Researcher: The target is acyl-[acyl-carrier-protein]--UDP-N-acetylglucosamine O-acyltransferase from Enterobacteriaceae: MIDKSAFVHPTAIVEEGASIGANAHIGPFCIVGPHVEIGEGTVLKSHVVVNGHTKIGRDNEIYQFASIGEVNQDLKYAGEPTRVEIGDRNRIRRKRHHSSWHSPGRWD

The starting antibody Fv, with heavy and light chains each numbered sequentially, is: VH: EVQLVESGGGLVQPGGSLRLSCAASGFDDDDLRIHWVRQAPGKGLEWVAYIRALINRTSYADSVKGRFTISADTSKNTAYLQMNSLRAEDTAVYYCARESMRDAEYGSTDNGIILDYWGQGTLVTVSS VL: DIQMTQSPSSLSASVGDRVTITCRASQSISNFLAWYQQKPGKAPKLLIYSASTLQSGVPSRFSGSRSGTDFTLTISSLQPEDFATYYCQQDLDYPLTFGQGTKVEIK

This is the structural model for those sequences.
Amino acid sequence: MIDKSAFVHPTAIVEEGASIGANAHIGPFCIVGPHVEIGEGTVLKSHVVVNGHTKIGRDNEIYQFASIGEVNQDLKYAGEPTRVEIGDRNRIRRKRHHSSWHSPGRWD
Amino acid sequence: EVQLVESGGGLVQPGGSLRLSCAASGFDDDDLRIHWVRQAPGKGLEWVAYIRALINRTSYADSVKGRFTISADTSKNTAYLQMNSLRAEDTAVYYCARESMRDAEYGSTDNGIILDYWGQGTLVTVSS
Amino acid sequence: DIQMTQSPSSLSASVGDRVTITCRASQSISNFLAWYQQKPGKAPKLLIYSASTLQSGVPSRFSGSRSGTDFTLTISSLQPEDFATYYCQQDLDYPLTFGQGTKVEIK
Repeated sequence: MIDKSAFVHPTAIVEEGASIGANAHIGPFCIVGPHVEIGEGTVLKSHVVVNGHTKIGRDNEIYQFASIGEVNQDLKYAGEPTRVEIGDRNRIRRKRHHSSWHSPGRWD
Repeated sequence: EVQLVESGGGLVQPGGSLRLSCAASGFDDDDLRIHWVRQAPGKGLEWVAYIRALINRTSYADSVKGRFTISADTSKNTAYLQMNSLRAEDTAVYYCARESMRDAEYGSTDNGIILDYWGQGTLVTVSS
Repeated sequence: DIQMTQSPSSLSASVGDRVTITCRASQSISNFLAWYQQKPGKAPKLLIYSASTLQSGVPSRFSGSRSGTDFTLTISSLQPEDFATYYCQQDLDYPLTFGQGTKVEIK
């Protein structure tokens, strides 16, 4: 469900099932998975991936190339969903060791 | 660095109007989150108004609702407080302050509405 | 609205003293409380947020604590630069509200 007041850049992918709150901003080349909730006013800058069972609260800024809610794909555990909760008014940056991003390709 | 500079204060008669400006610099994004906080001479701090410019979200203290209007011009990185129908009790130093955002790791806790950058203040005097 | 009751309104202390300032919220505010220091003619300066987290650059002699709706700012060993007025602020919900302030004076 995407709130009518939310902005979703044309190059972003918001999968069916995702929840995008009022005045949220999904920037260029972002990917939002089907079990993700994005709170009011939260901004995904660009090239942000949010996957898994992830709830992000209000008024956050998620900086370029951040990857949130990733499950370790090499050790993926059937039947054990990972939950990630991010509260309000956080600035979340790409980690210095951005090694969690891979598949569906070798995008480095 | 973030810097906030207030201007527009002065002496005005009751019932008059003033417009305050809060010029911001050093922001690295397009999301201006500005509060106005006032302090009457010899008194404590009183929150007045808030704007988040990106989504045009505003909030006002009951003491100023209907008389004050907060706005922003993002092309100038400036917030404004239009003060109408001024009363003697509006006499104060008016500060603008920026709402903080905290760097966090995944799974971070909720953050409150924290004011970590403040301007120098501008004096408004409402007197006959 | 959430009322913040701060005490004492003023106190006198000597350099080296332990100073305690209290603030009580009229309802639960979790840990959404900040402490500010203000010197004459200057804007407030953030000291502590989230009840007990020290802002960067603030000396470790400052600390904050919470017990229910009661919050405490402690200065473990008062220094000459600490003579100022201190304010608590709830930052949970609008309208944001401050305590009335505590003036810490030299004597």

Modeller: Every structure and binding outcome here is predicted, not measured.

Researcher: Heavy Tyr106, in CDR-H3, rests against target Lys95. Does p.Tyr106Asn gain or lose affinity?

Modeller: Neither; predicted affinity is conserved, and the starting design remains the incumbent. Asn106 makes no lasting contact, so the ring's contact with Lys95 seems dispensable.

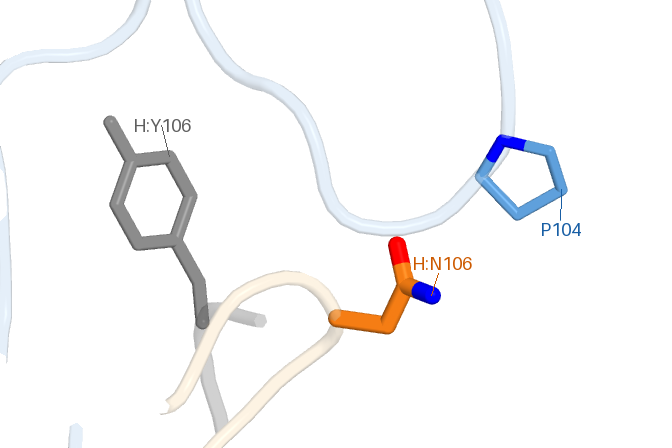
Heavy p.Tyr106Asn near target Pro104, with the old binder laid onto the new pose, the old side chain gray, the new orange and target residues blue. In every panel, a dashed line is a polar contact in that particular model; the description keeps to bonds found in a majority of the models.

Researcher: Heavy Thr109 hydrogen-bonds through its backbone to target Asn90. Is p.Thr109Val an improvement?

Modeller: No, it is predicted to be on par, and the incumbent stays. Valine keeps that bond, which needs no side-chain hydroxyl. Heavy Asp31 also settles against target Glu61.

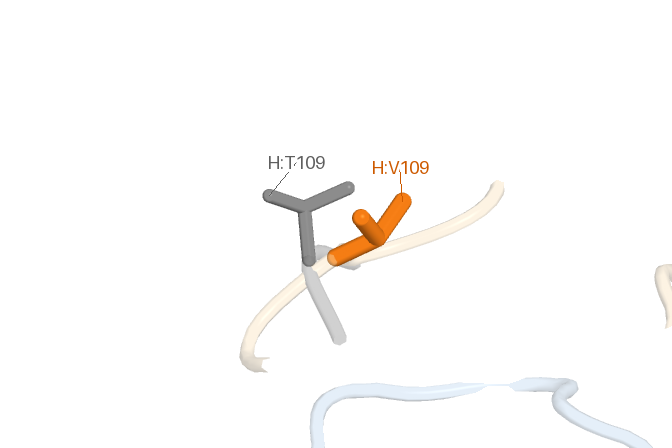
Heavy p.Thr109Val, with no target residue close enough to draw.

Researcher: Would p.Tyr106Ala, at the heavy tyrosine touching target Lys95, tighten or loosen the grip?

Modeller: Neither, the model suggests, so it is not kept. Ala106 loses the contact, heavy Ser108 bonds to target Glu85's backbone, and heavy Asp30 nears the like-charged target Glu61. Again the ring looks optional.

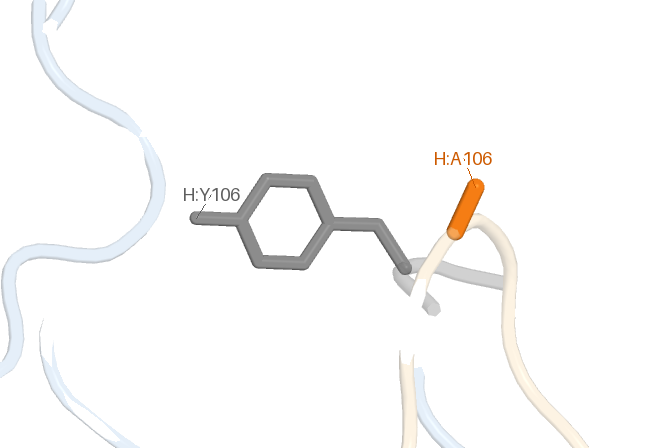
Heavy p.Tyr106Ala, with the old binder laid onto the new pose and no target residue within drawing range.

Researcher: Heavy Asn111 lies against target Arg89 and hydrogen-bonds with Asp88, Arg89 and Asn90, largely through their backbone. Does p.Asn111Thr raise binding?

Modeller: It doesn't; it lowers predicted binding, and Asn111 stays. Threonine only grazes Asp88. Its short, branched side chain probably cannot replace an amide that both donates and accepts hydrogen bonds.

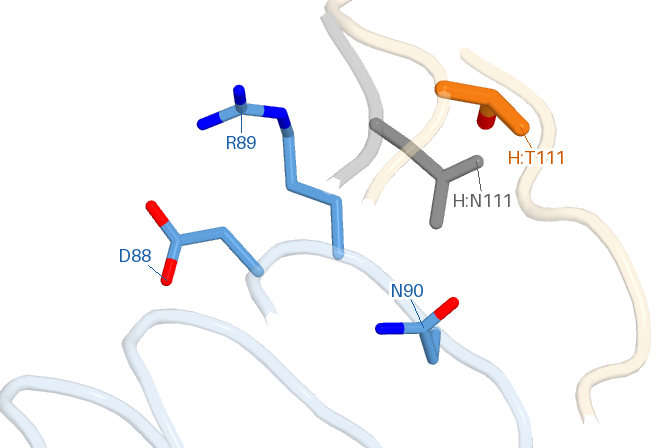
Heavy p.Asn111Thr beside target Asp88, Arg89 and Asn90.

Researcher: With p.Asn111Glu in that same network, does the antibody gain or lose affinity?

Modeller: It loses a great deal of predicted affinity and is discarded. No reliable pose emerges, so the reason is an inference: glutamate is longer, lacks the amide's donor and brings negative charge toward target Asp88.

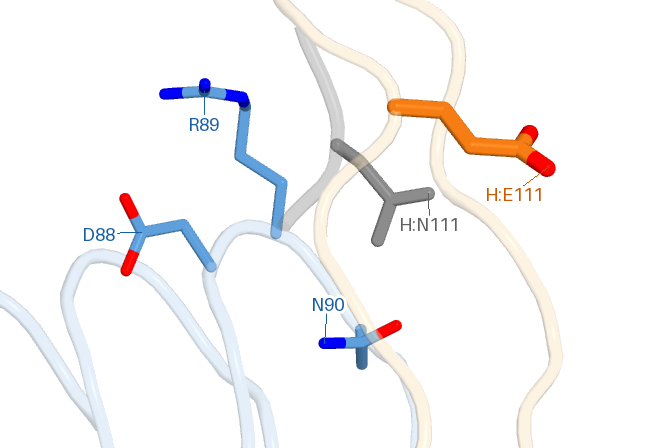
Heavy p.Asn111Glu with target Asp88, Arg89 and Asn90.

Researcher: Heavy Asp29, in CDR-H1, forms a salt bridge with target Lys45 but sits near Glu61. Is p.Asp29Ile an improvement?

Modeller: No, it is a predicted setback, so Asp29 stays. Isoleucine finds no lasting partner, and heavy Asp31 takes over Lys45. Heavy Arg33 shifts its bridge from target Glu61 to Asp59, while heavy Arg52 does the reverse. Losing the charge seems to unsettle the surrounding pairings.

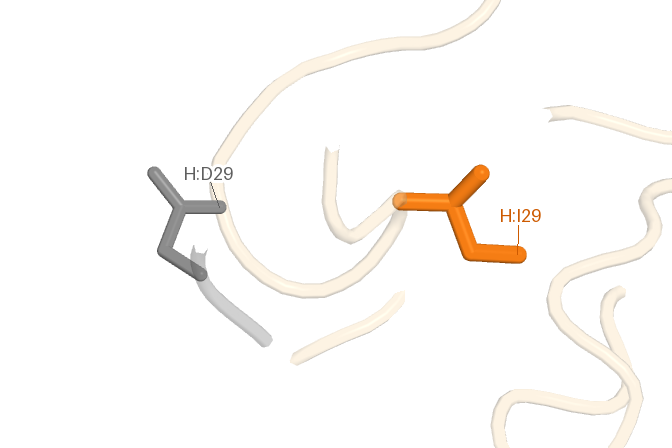
Heavy p.Asp29Ile, with the old binder laid onto the new pose and no target residue near enough to show.

Researcher: Heavy Asp31 sits close to the like-charged target Glu61. Would p.Asp31Ser tighten or loosen the grip?

Modeller: Tighten it, by prediction, making this the incumbent. Ser31 hydrogen-bonds to Glu61, and heavy Arg52 gains a salt bridge there. Trading repulsion for a donor apparently outweighs the packing lost between heavy Ile55 and target Asn23, and heavy Asn111 and target Arg89.

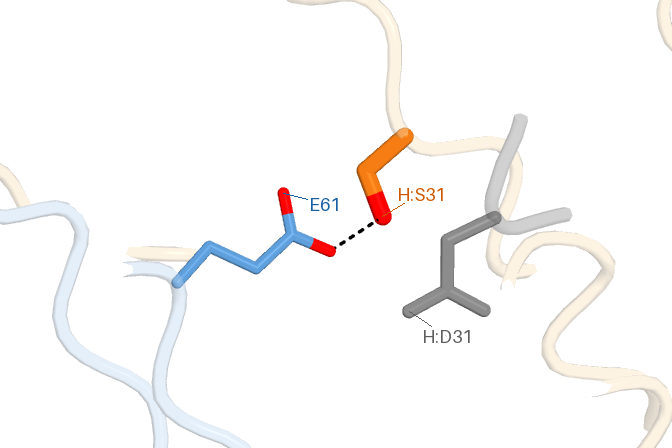
Heavy p.Asp31Ser beside target Glu61.

Researcher: In this incumbent, heavy Asp29 and Asp103 both pair with target Arg91, and heavy Ile113 leans on target Arg89. Do p.Asp29Pro, p.Asp103Gly and p.Ile113Asp together raise binding?

Modeller: They don't; predicted binding falls sharply, and none is kept. The model cannot place the antibody reliably. Lost acidic partners, lost packing or altered backbone flexibility could each matter, and this step cannot separate them.

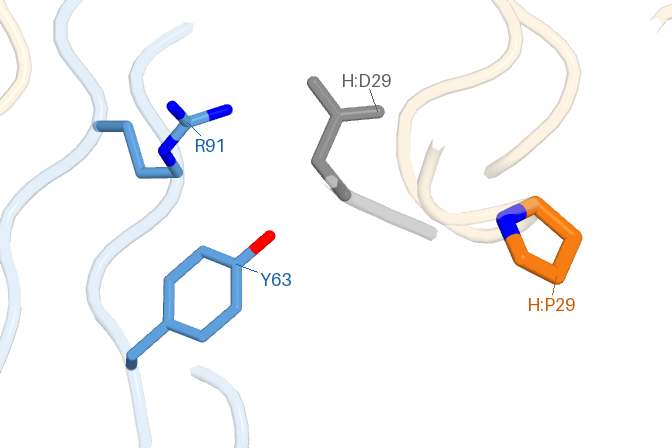
Heavy p.Asp29Pro near target Tyr63 and Arg91, with the variant laid onto the earlier design's pose.

Researcher: Heavy Ala53, in CDR-H2, has no regular target partner. Does p.Ala53Ser gain or lose affinity?

Modeller: Neither; computed affinity holds, and the incumbent stands. Serine finds no partner either, so its hydroxyl presumably adds little.

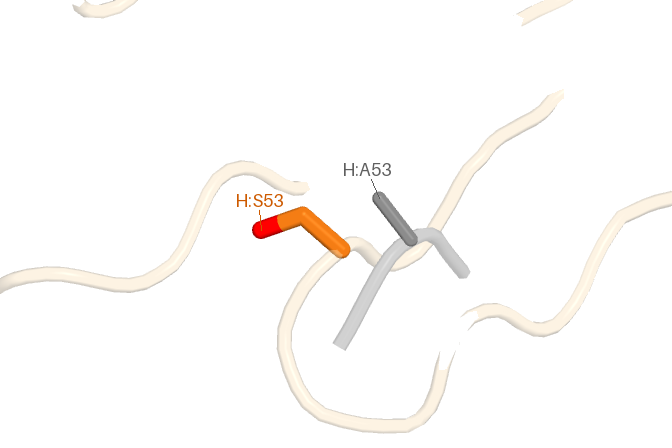
Heavy p.Ala53Ser, with no target residue close enough to draw.

Researcher: Heavy Met101, in CDR-H3, nestles against target Glu61, Asn90 and Arg91. Is p.Met101Leu an improvement?

Modeller: Yes, a predicted improvement, and the new incumbent. Leucine keeps those contacts and adds Arg89. Heavy Asn111 regains its packing against Arg89, and heavy Tyr106 meets target Ile68. A branched, less flexible side chain may sit better against the nonpolar stems of these polar residues.

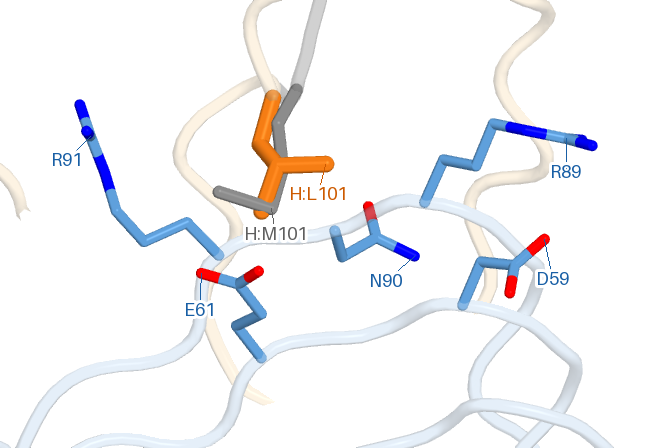
Heavy p.Met101Leu among target Asp59, Glu61, Arg89, Asn90 and Arg91.

Researcher: Heavy Arg33 bonds to target Asp59's backbone and pairs with Glu61. Heavy Glu105 only brushes target Lys95, and heavy Ser108 skims target Glu85, Ile86 and Gly87. Would p.Arg33Ile, p.Glu105Tyr and p.Ser108Gly together tighten or loosen the grip?

Modeller: Tighten it, the model predicts, and all three enter the incumbent. Ile33 scarcely reaches Glu61, but Tyr105 lies against Lys95. Gly108 bonds backbone to backbone with Gly87, as heavy Arg102 now does with target Arg89. Closer backbone pairing may offset Arg33's lost bonds, though no single substitution can take the credit.

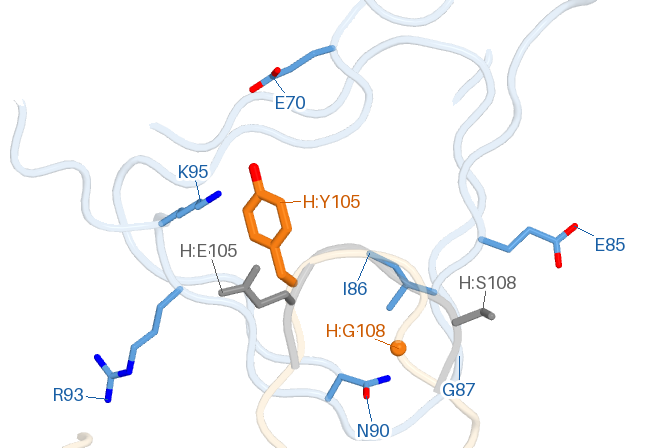
Heavy p.Ser108Gly and p.Glu105Tyr, with target residues including Glu85, Ile86, Gly87 and Lys95.

Researcher: Heavy Ile33 grazes target Glu61, heavy Arg57 pairs with target Asp59, and heavy Glu99 pairs with target Arg89. Do p.Ile33Ser, p.Arg57Lys and p.Glu99Lys together raise binding?

Modeller: They don't; predicted binding drops steeply, so the incumbent stays. Ser33 has no lasting contact, Lys57 pairs with target Glu40 instead, and Lys99 faces the like-charged Arg89, which loses its backbone bond to heavy Arg102. The charge reversal is a plausible cause, but it is not tested alone.

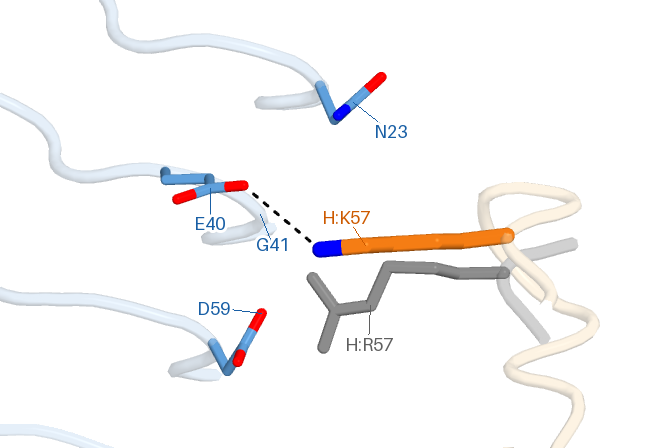
Heavy p.Arg57Lys near target Asn23, Glu40, Gly41 and Asp59.

Researcher: Heavy Asp103 forms a salt bridge with target Arg91. Does p.Asp103Tyr gain or lose affinity?

Modeller: It loses predicted affinity and is dropped. The ring lies against target Arg91 and Arg93, but its position's salt bridge is gone, as are heavy Asp28's bridges to both arginines. This basic patch seems to prefer charge pairing to aromatic packing.

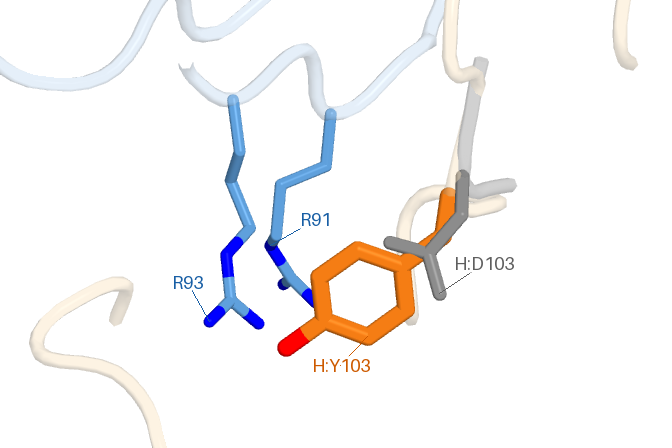
Heavy p.Asp103Tyr beside target Arg91 and Arg93.

Researcher: Heavy Gly112 makes only glancing contact with target Arg89. Is p.Gly112Ala an improvement?

Modeller: No, it is a large predicted setback, and glycine stays. Alanine's contact is just as faint, while heavy Ile55 moves from target His25 to Gly41 and heavy Arg52 bonds to target Asp59's backbone. These contacts don't explain the loss; perhaps the loop needs a conformation that glycine adopts more easily.

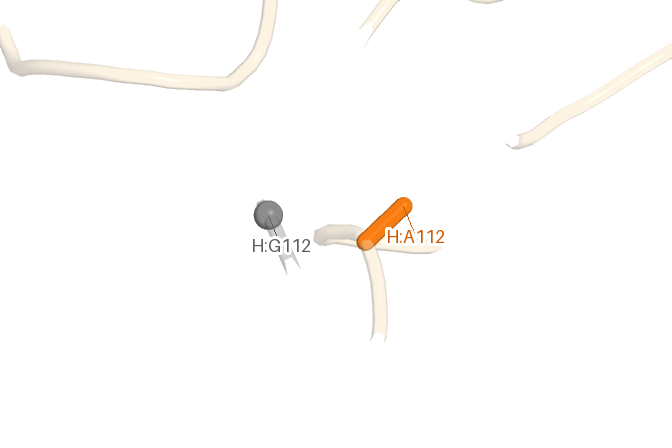
Heavy p.Gly112Ala, with no target residue within drawing range.

Researcher: Heavy Leu101 touches target Glu61 and Arg89 through Arg91. Heavy Arg102 pairs backbones with Arg89 and Arg91, and heavy Asp110 bonds to target Asp88's backbone despite their like charges. Would p.Leu101Met, p.Arg102Asn and p.Asp110Glu together tighten or loosen the grip?

Modeller: Loosen it, by prediction, so none is kept. Met101 adds target Asn60, and Asn102 keeps its backbone bonds while engaging Asn90. Glu110 touches Gly87 and stays near Asp88 but loses its hydrogen bond. Heavy Asp28's salt bridges and heavy Asn111's bond to Arg89's backbone also go. These losses may outweigh the gains, though the blame cannot be divided.

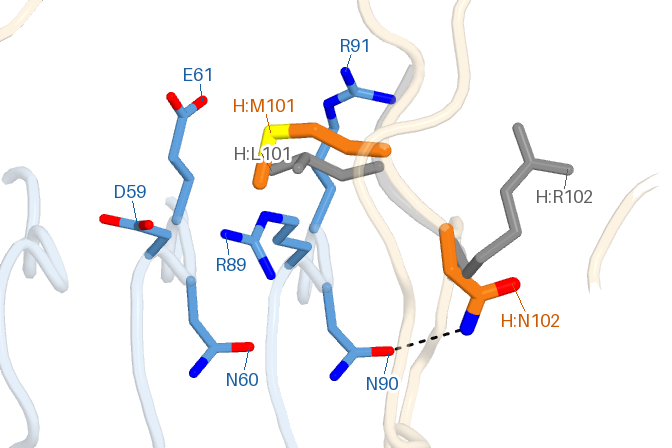
Heavy p.Leu101Met and p.Arg102Asn among target Asp59, Asn60, Glu61, Arg89, Asn90 and Arg91.

Researcher: Which design comes out best?

Modeller: The one carrying heavy p.Asp31Ser, p.Arg33Ile, p.Met101Leu, p.Glu105Tyr and p.Ser108Gly, with the light chain unchanged. It has a confidently modelled interface and is predicted to bind far better than the start: VH: EVQLVESGGGLVQPGGSLRLSCAASGFDDDSLIIHWVRQAPGKGLEWVAYIRALINRTSYADSVKGRFTISADTSKNTAYLQMNSLRAEDTAVYYCARESLRDAYYGGTDNGIILDYWGQGTLVTVSS VL: DIQMTQSPSSLSASVGDRVTITCRASQSISNFLAWYQQKPGKAPKLLIYSASTLQSGVPSRFSGSRSGTDFTLTISSLQPEDFATYYCQQDLDYPLTFGQGTKVEIK

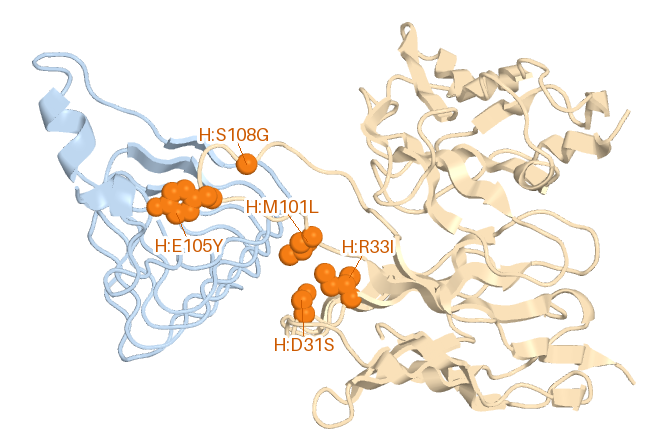
The final complex, with the target pale blue, the binder pale orange and side chains that differ from the start as orange spheres.

Researcher: What does this target want from a binder?

Modeller: The predictions favor a heavy CDR-H3 that pairs with the target's backbone from Gly87 to Arg91, with an amide at heavy 111, glycine at 112 and leucine at 101. They favor acids facing the target's basic residues: heavy Asp28, Asp29 and Asp103 around Arg91 and Arg93, Asp30 at Lys45, and Glu99 at Arg89. Target Asp59 and Glu61 suit donors and positive charge, supplied by heavy Ser31, Arg52 and Arg57. Heavy 53, 106 and 109 tolerate the substitutions tried, while Ile33, Tyr105 and Gly108 are supported only as a group. The predictions argue against an acid at heavy 31, uncharged replacements for Asp29 or Asp103, and disturbing Asn111 or Gly112.